# Side-chain swaps in a nanobody against a glyoxalase superfamily protein

The surface this nanobody covers is made of two loops and the strands beside them. One loop offers phenylalanines and prolines, the other is largely acidic, and the strands add a patch of aromatic side chains. It belongs to a glyoxalase superfamily protein from Actinomycetes.

Target sequence: MSAEDRPHAEEVVPILRVRDAGVAVRWYARLGFVQQWEHRFEPGFPVFTEVARGRVRLYLSEHEGDARPDTLVYLRVADVDAVAAEFGVHPEQAPWGPELELRDPDGNRLRVGPVGA

Starting nanobody: EVQLLESGGGEVQPGGSLRLSCAASGFTLSDDYMSWYRQAPGKQREWVSVIFLSGKTNYAESVKGRFTISRDNAKNTLYLQMSSLRAEDTAVYYCARHSRYFPGFKVDSWGQGTLVTVKP

Co-folded model of the target and the binder:
């Protein structure tokens, strides 16, 4: 059974704490993430939002007590050097390939390395 | 069992003040977002104010500067201090607890309400 013929696949979606979803969405857009939706329960309530890069999804939450601040996520991408160029950083050469680490505006850490083989 | 019991409503002249209380039981009040809502006759229930886990607060525009939400964790009690009351503040006021269910913080528990009447 192909992925197209079966129910929605199971997945893990990290939830990252952010102070301002709009600022965070613009920052993650530099990594190729596109905002999919956002939710605010009442006026003045914190925002909860999804950003996606292909099949990779992250939730970004302004809510207290939801995600802890300073979360580390490892992101595997096809082109680490493209990410390095966008952020003006030099990747380190690890045994599995080039690797770099970014901090989002809220201090969450994205360690970026290559997709396997 | 979660219970929310409001009190402190009554009649007041325009410009007057009232303090509403909401006694909470069955949970620790400071572990959840807590709100006040109100419902005027013939209108939909509307959000008034929220206090977050940290104690930060926010208010509907119509009540900013006149209403203050607070809590007393030792008494497990939520408060709404209302001042500079206007006829349009006449409503039944409800205490509400928000759930942490993804993706929203939907209200999962309501009090029975307490009536505030501001005379014309």
């Amino acid at each position: 059974m192909s992925a197209e013929d079966r129910p929605h696949a199971e997945e893990v979606v990290p939830i990252l704490r952010v102070r301002d979803a709009g600022v965070a969405v613009r920052w993650y857009a530099r990594l190729g993430f596109v905002q999919q939706w956002e939710h605010r329960f009442e006026p003045g309530f914190p925002v909860f939002t999804e950003v996606a890069r292909g099949r990779v999804r992250l939730y970004l939450s302004e809510h207290e007590g939801d995600a802890r601040p300073d979360t580390l996520v490892y992101l595997r991408v096809a082109d680490v050097d493209a990410v390095a160029a966008e952020f003006g950083v030099h990747p380190e050469q690890a045994p599995w390939g080039p690797e770099l680490e970014l901090r989002d505006p809220d201090g969450n850490r994205l360690r970026v390395g290559p997709v396997g083989a | 069992e979660v219970q929310l019991l409001e009190s402190g409503g009554g009649e007041v002249q325009p410009g007057g003040s009232l303090r509403l209380s909401c006694a909470a039981s069955g949970f620790t009040l400071s572990d959840d977002y807590m709100s006040w809502y109100r419902q005027a006759p013939g209108k939909q229930r509307e959000w008034v104010s929220v206090i977050f886990l940290s104690g930060k607060t926010n208010y509907a525009e119509s009540v900013k500067g006149r209403f203050t939400i607070s809590r007393d964790n030792a008494k497990n009690t939520l408060y709404l201090q209302m001042s500079s009351l206007r006829a349009e503040d006449t409503a039944v006021y409800y205490c509400a607890r928000h759930s942490r269910y993804f993706p929203g913080f939907k209200v999962d528990s309501w009090g029975q309400g307490t009536l505030v009447t501001v005379k014309p």

Residues are numbered sequentially along each chain, not by an antibody scheme. All structures and binding outcomes here come from computation, and none has been measured.

The nanobody starts out using its three binding loops, CDR1, CDR2 and CDR3, along with framework residues Y37 and W47, which rest against the target's E42. Each round applies one or two swaps to the running best and compares the variant with it.

## Round 1: G104T

Predicted affinity is about the same with G104T. The CDR3 glycine only grazes the target's H39, and threonine adds no more than a brush with its F41. Nearby, binder F52 gains packing on target F45, with no evident benefit. The starting design remains the running best.

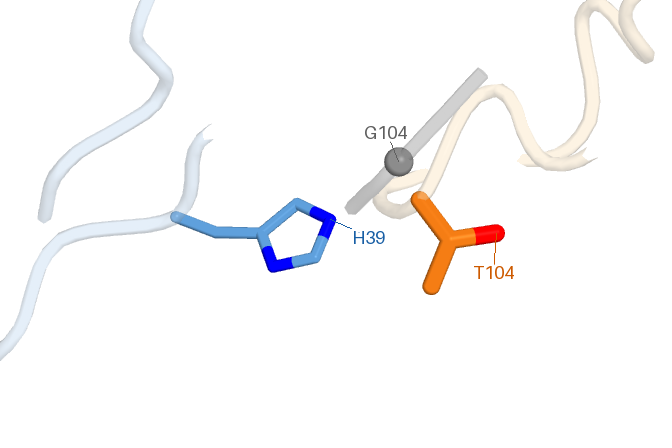
G104T beside target H39, with the old residue in gray, the new side chain in orange and the target in blue. Throughout, dashed lines are the polar contacts of just the one model drawn; only those that persist from model to model count as bonds in the text.

## Round 2: L53I and N58Y

Together, L53I and N58Y are predicted to impair binding. Both sit in CDR2, where L53 packs against target E64 and hydrogen-bonds to it through its own backbone, while N58 lies against target G44 and bonds to that residue's backbone. The variant cannot be placed reliably on the target, so its contacts are unknown. Neither swap is kept.

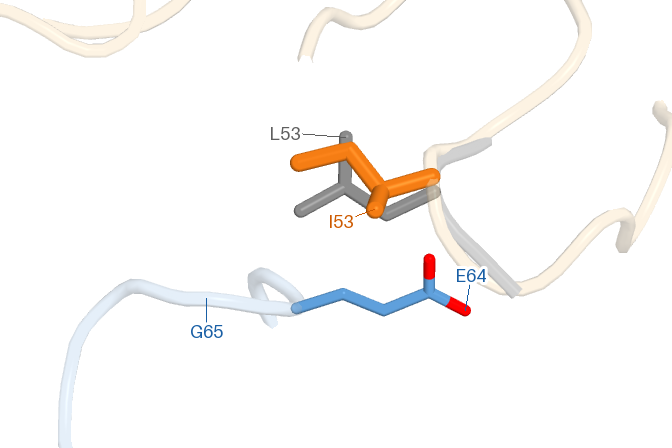
L53I with target E64 and G65, the variant overlaid on the earlier design's pose.

## Round 3: F52A and F105L

The modelled interface improves with F52A and F105L. In CDR2, alanine gives up the phenylalanine's packing against target P46 and only skims target E64. In CDR3, F105 rested on target H63, whereas leucine reaches the target's F45 and P46 as well. Elsewhere, binder P103 gains packing on target H39, and binder Y33 settles against target E64 but loses its hydrogen bond to target H63.

Leucine may fit this nonpolar loop surface more easily than a rigid ring, but the credit cannot be divided between the swaps. Both enter the running best.

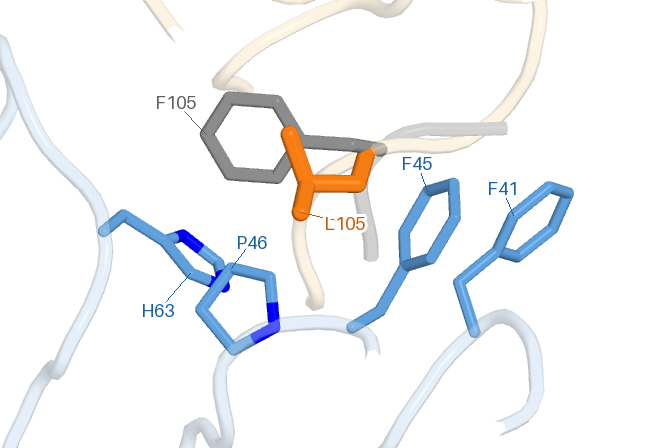
F105L among target residues F41, F45, P46 and H63.

## Round 4: H98Y and R100T

With H98Y and R100T in CDR3, the nanobody is expected to be a much weaker binder. Tyrosine keeps the histidine's packing against target F41 and F45. Threonine loses the arginine's hydrogen bond to the backbone of target G65 and scarcely reaches target D66, while binder K106 comes off target F41. The shorter side chain at 100 is a plausible cause, though the larger ring at 98 could also matter. The pair is dropped.

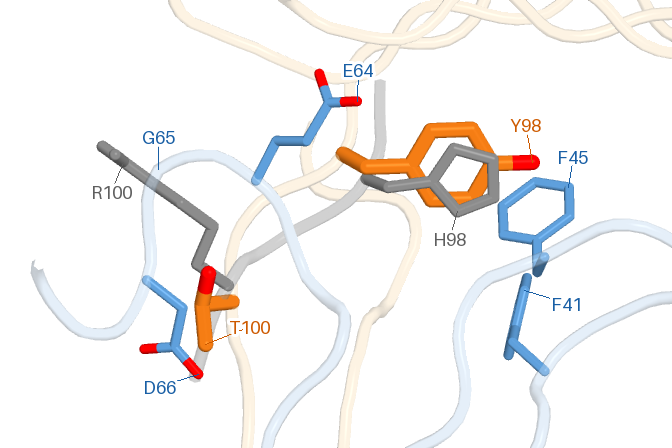
H98Y and R100T with target F41, F45, E64, G65 and D66.

## Round 5: Y33S and L105H

Combining Y33S with L105H gives a far poorer predicted binder, and the running best stands. In CDR1, Y33 lies against target P46 and E64 and hydrogen-bonds to the latter's backbone. Binder L105 covers target F45, P46 and H63. The variant has no dependable bound structure, but removing a ring and making a greasy position polar could each weaken this packing.

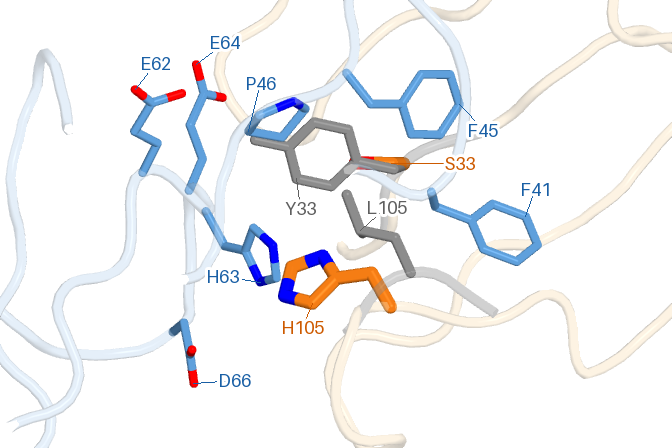
Y33S and L105H overlaid on the earlier design's pose, near target residues including F45, P46, H63 and E64.

## Round 6: K56R

K56R leaves predicted binding essentially unchanged. The CDR2 lysine hardly meets target E64, while arginine forms a salt bridge with it. Charge pairs near water often repay little more than the cost of stripping that water away, which may be the case here. Lysine stays.

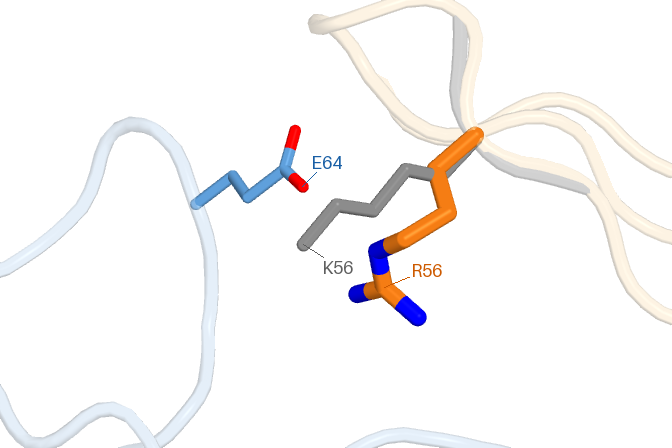
K56R next to target E64.

## Round 7: A52N

Predicted affinity is lower with A52N. Where alanine made only glancing contact with target E64, asparagine hydrogen-bonds to it, but the neighbouring binder residue L53 loses its backbone bond to the same glutamate. The new bond seems to come at the expense of a more useful one, and alanine is retained.

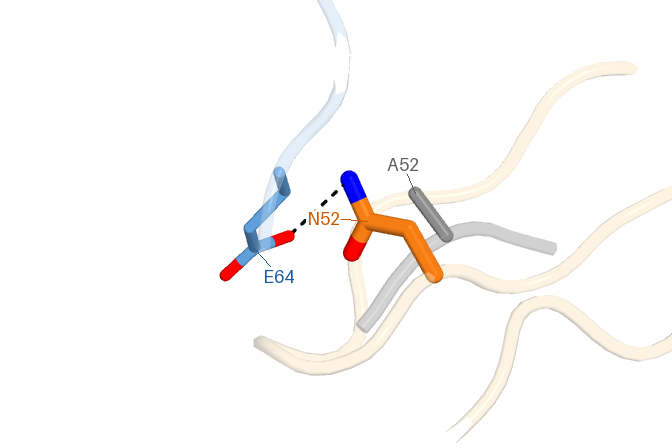
A52N next to target E64.

## Round 8: S99V

S99V is predicted to improve binding. Neither serine nor valine at this CDR3 position keeps any lasting contact with the target, so the differences lie elsewhere. Binder R100 now packs against target H63 and forms a salt bridge with target D66, and binder P103 meets target W37. In exchange, binder L105 leaves target P46 and binder K106 leaves target F41.

Valine branches close to the backbone and restricts its movement, so it may favor a loop shape that presents its neighbours well. The swap joins the running best.

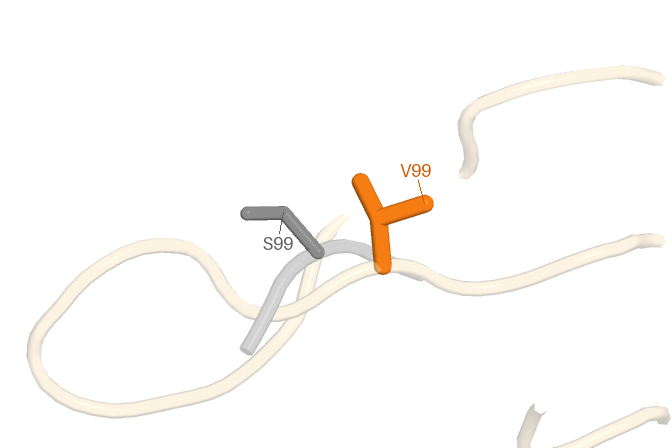
S99V, with no target residue close enough to be drawn.

## Round 9: P103M

The modelled interface deteriorates with P103M. The CDR3 proline sits on the target's strands, against W37, H39 and F48. Methionine trades target H39 for target Y59, and the adjacent binder F102 loses its packing on target W37, F48 and Y59. Although binder L105 regains target P46, the longer side chain appears to displace a useful aromatic neighbour. Proline stays.

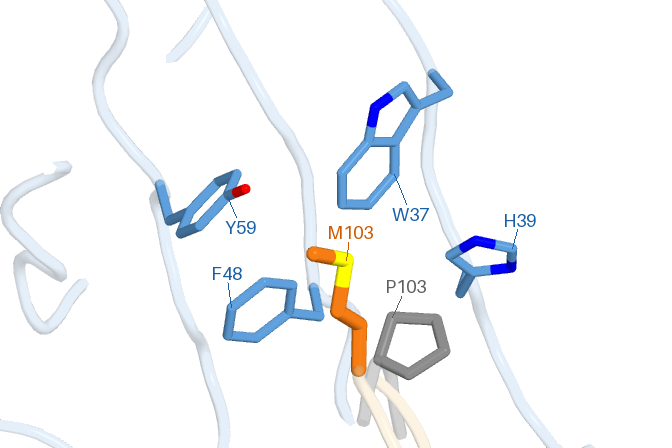
P103M with target W37, H39, F48 and Y59.

## Round 10: P103N

P103N makes a poorer predicted binder and is set aside. Asparagine keeps target W37 and F48 but not H39. Binder L105 again regains target P46, yet the binder's F102, Y33 and W47 lose packing on the target's W37, E64 and E42, respectively. Both a nonpolar and a polar replacement lose target H39 and disturb binder F102, which suggests that proline's compact, rigid ring is what suits this spot.

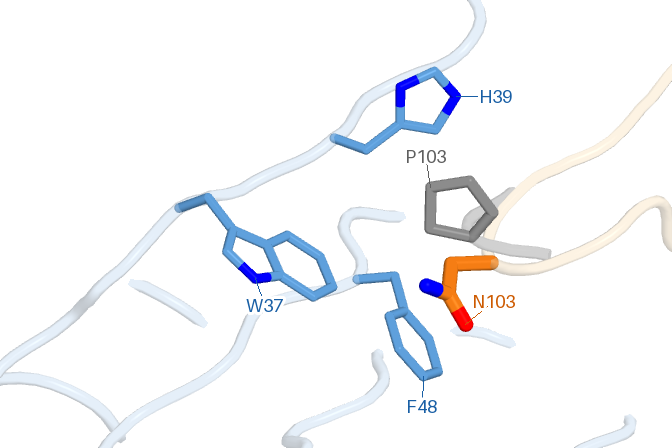
P103N with target W37, H39 and F48.

## Round 11: Y33N and P103I

Predicted affinity is far lower when Y33N accompanies P103I. The swaps remove the tyrosine resting on target P46 and E64 and the proline resting on the target's strands. No trustworthy pose emerges to show what replaces those contacts, and either loss could be responsible. Neither swap is carried forward.

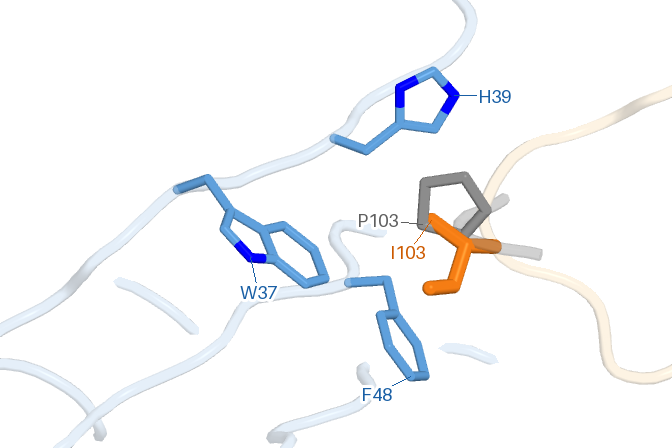
P103I with target W37, H39 and F48.

## Round 12: Y33K and G104R

Y33K and G104R are predicted to impair binding severely, so the running best is unchanged. Lysine lacks the flat ring that lay on target P46 and E64. Arginine adds bulk where glycine only brushed target H39 and H63. The variant's placement is too uncertain to explain the result, but added positive charge is evidently not enough, even beside an acidic loop.

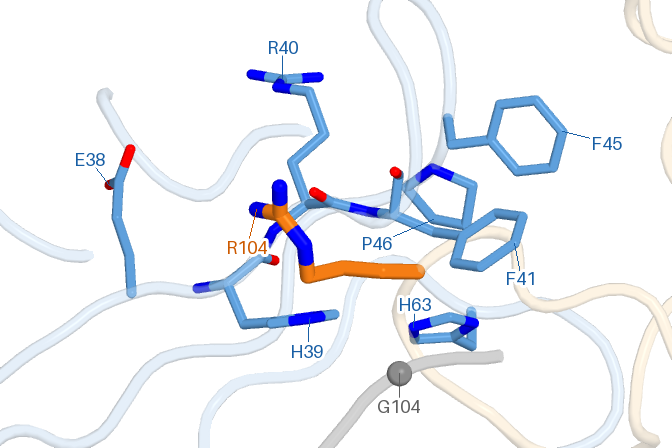
G104R overlaid on the earlier design's pose, near target residues including H39, F41, F45 and H63.

## Round 13: V50A and R100Q

The variant carrying V50A and R100Q is expected to be a much weaker binder. Alanine in CDR2 still touches target F45, as valine did. Glutamine rests against target D66 but cannot form the arginine's salt bridge, and the packing on target H63 disappears. A new backbone hydrogen bond from binder P103 to target H39 does not compensate. The lost charge is a likely contributor, though the smaller side chain at 50 may share the blame. Both swaps are discarded.

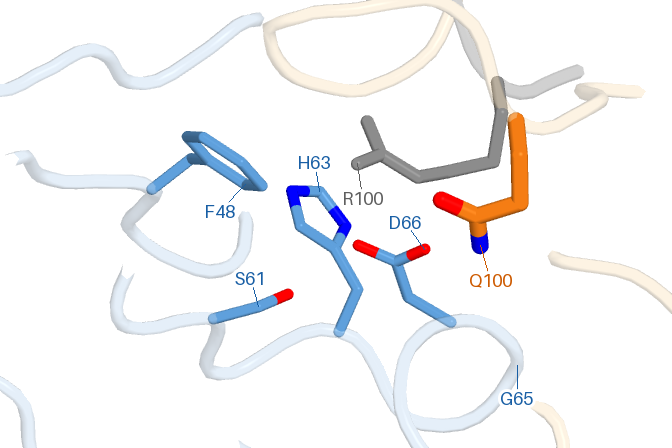
R100Q with target F48, S61, H63, G65 and D66.

## Round 14: N58Y

With N58Y alone, the modelled interface deteriorates sharply. Tyrosine still lies against target G44 but loses the asparagine's hydrogen bond to its backbone. Binder Y37 also stops packing on target E42, as does binder V107 on target F41. A small amide seems well matched to the exposed backbone of a glycine, whereas a large ring may shift the fit along that whole loop. Asparagine is kept.

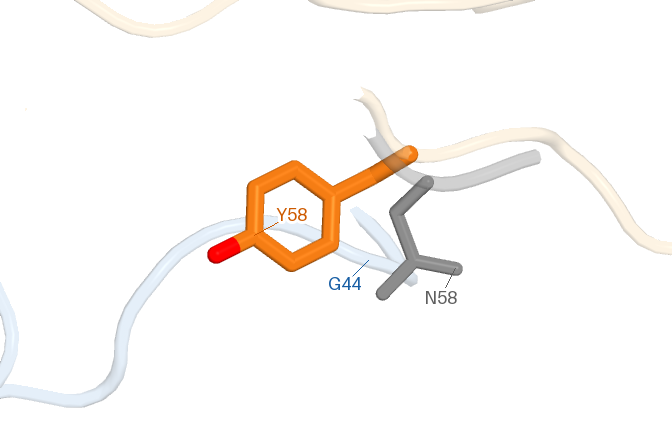
N58Y beside target G44.

## Round 15: R100G and L105P

R100G with L105P yields a far poorer predicted binder. Glycine loses the salt bridge and is left with faint contact to target H63 and D66. Proline keeps the leucine's packing on target F45 and H63 but not F41. The effects spread: binder N58 loses its bond to target G44, and binder Y33 and P103 lose packing on target E64 and W37, respectively. Both swaps alter backbone flexibility and may reshape CDR3. Neither is adopted.

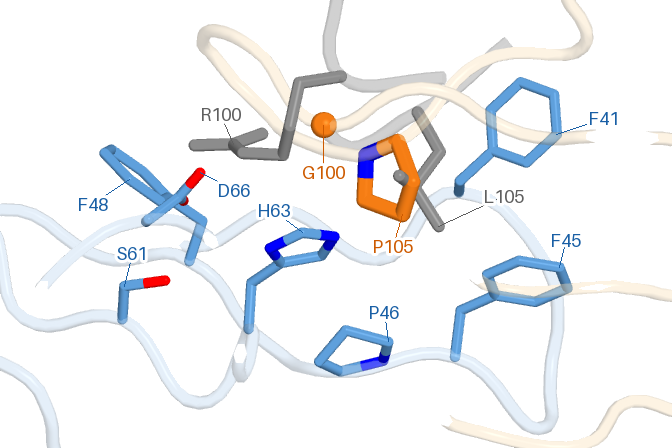
R100G and L105P among target residues including F41, F45, H63 and D66.

## Round 16: L105V

Predicted affinity holds roughly level with L105V. The shorter valine keeps target F41 and F45 while giving up target H63, which suggests that the phenylalanines are this position's more important partners. Leucine remains in the running best.

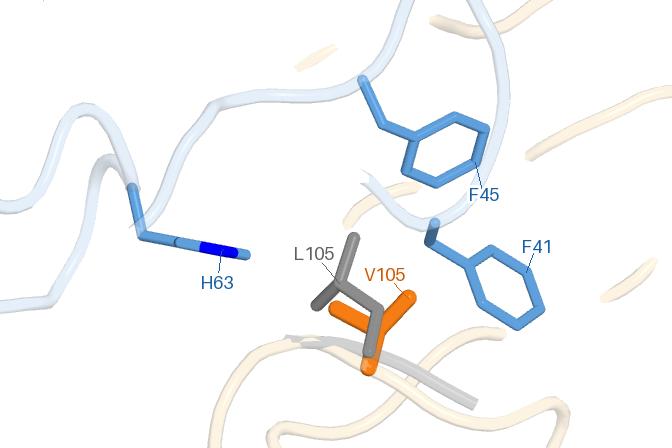
L105V with target F41, F45 and H63.

## The overall best: F52A, S99V and F105L

The top-ranked variant is the one from round 8, carrying F52A, S99V and F105L. It is expected to be a much stronger binder than the start, although its interface is predicted with only moderate confidence.

Final nanobody: EVQLLESGGGEVQPGGSLRLSCAASGFTLSDDYMSWYRQAPGKQREWVSVIALSGKTNYAESVKGRFTISRDNAKNTLYLQMSSLRAEDTAVYYCARHVRYFPGLKVDSWGQGTLVTVKP

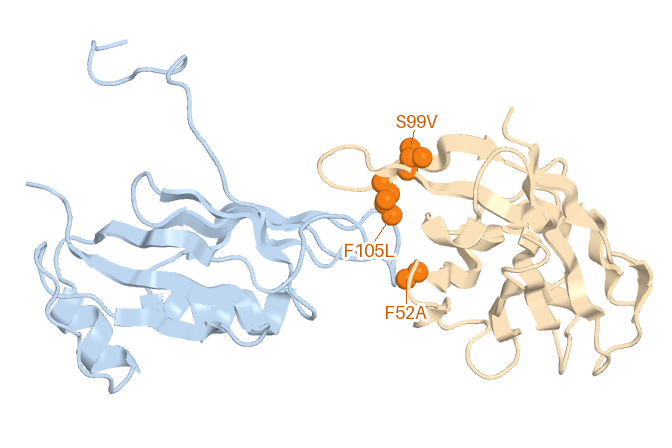
The whole final complex, with the target in pale blue, the binder in pale orange and side chains that differ from the start as orange spheres.

## What this target wants from a binder

The predictions favor nonpolar packing on the target's aromatic residues, supported by well-placed polar bonds. Binder W47, V50, H98, L105 and V107 cover the target's F41 and F45 patch, with leucine or valine serving about equally at 105. Binder F102 and P103 cover the strands, where proline fares better than methionine or asparagine. At binder position 58, the models prefer a small amide that bonds to the backbone of target G44.

Along the acidic loop, they favor the binder's Y33, L53 and S54 gathered around target E64, alanine over asparagine at 52, and a long, positive arginine at 100 reaching target D66. Valine at binder position 99 appears to help indirectly.

The predictions argue against tyrosine at binder position 58 and against new contacts that displace existing ones. They also counsel caution with binder Y33 and R100: every variant replacing either has far lower predicted affinity, though each of those variants carries a second swap.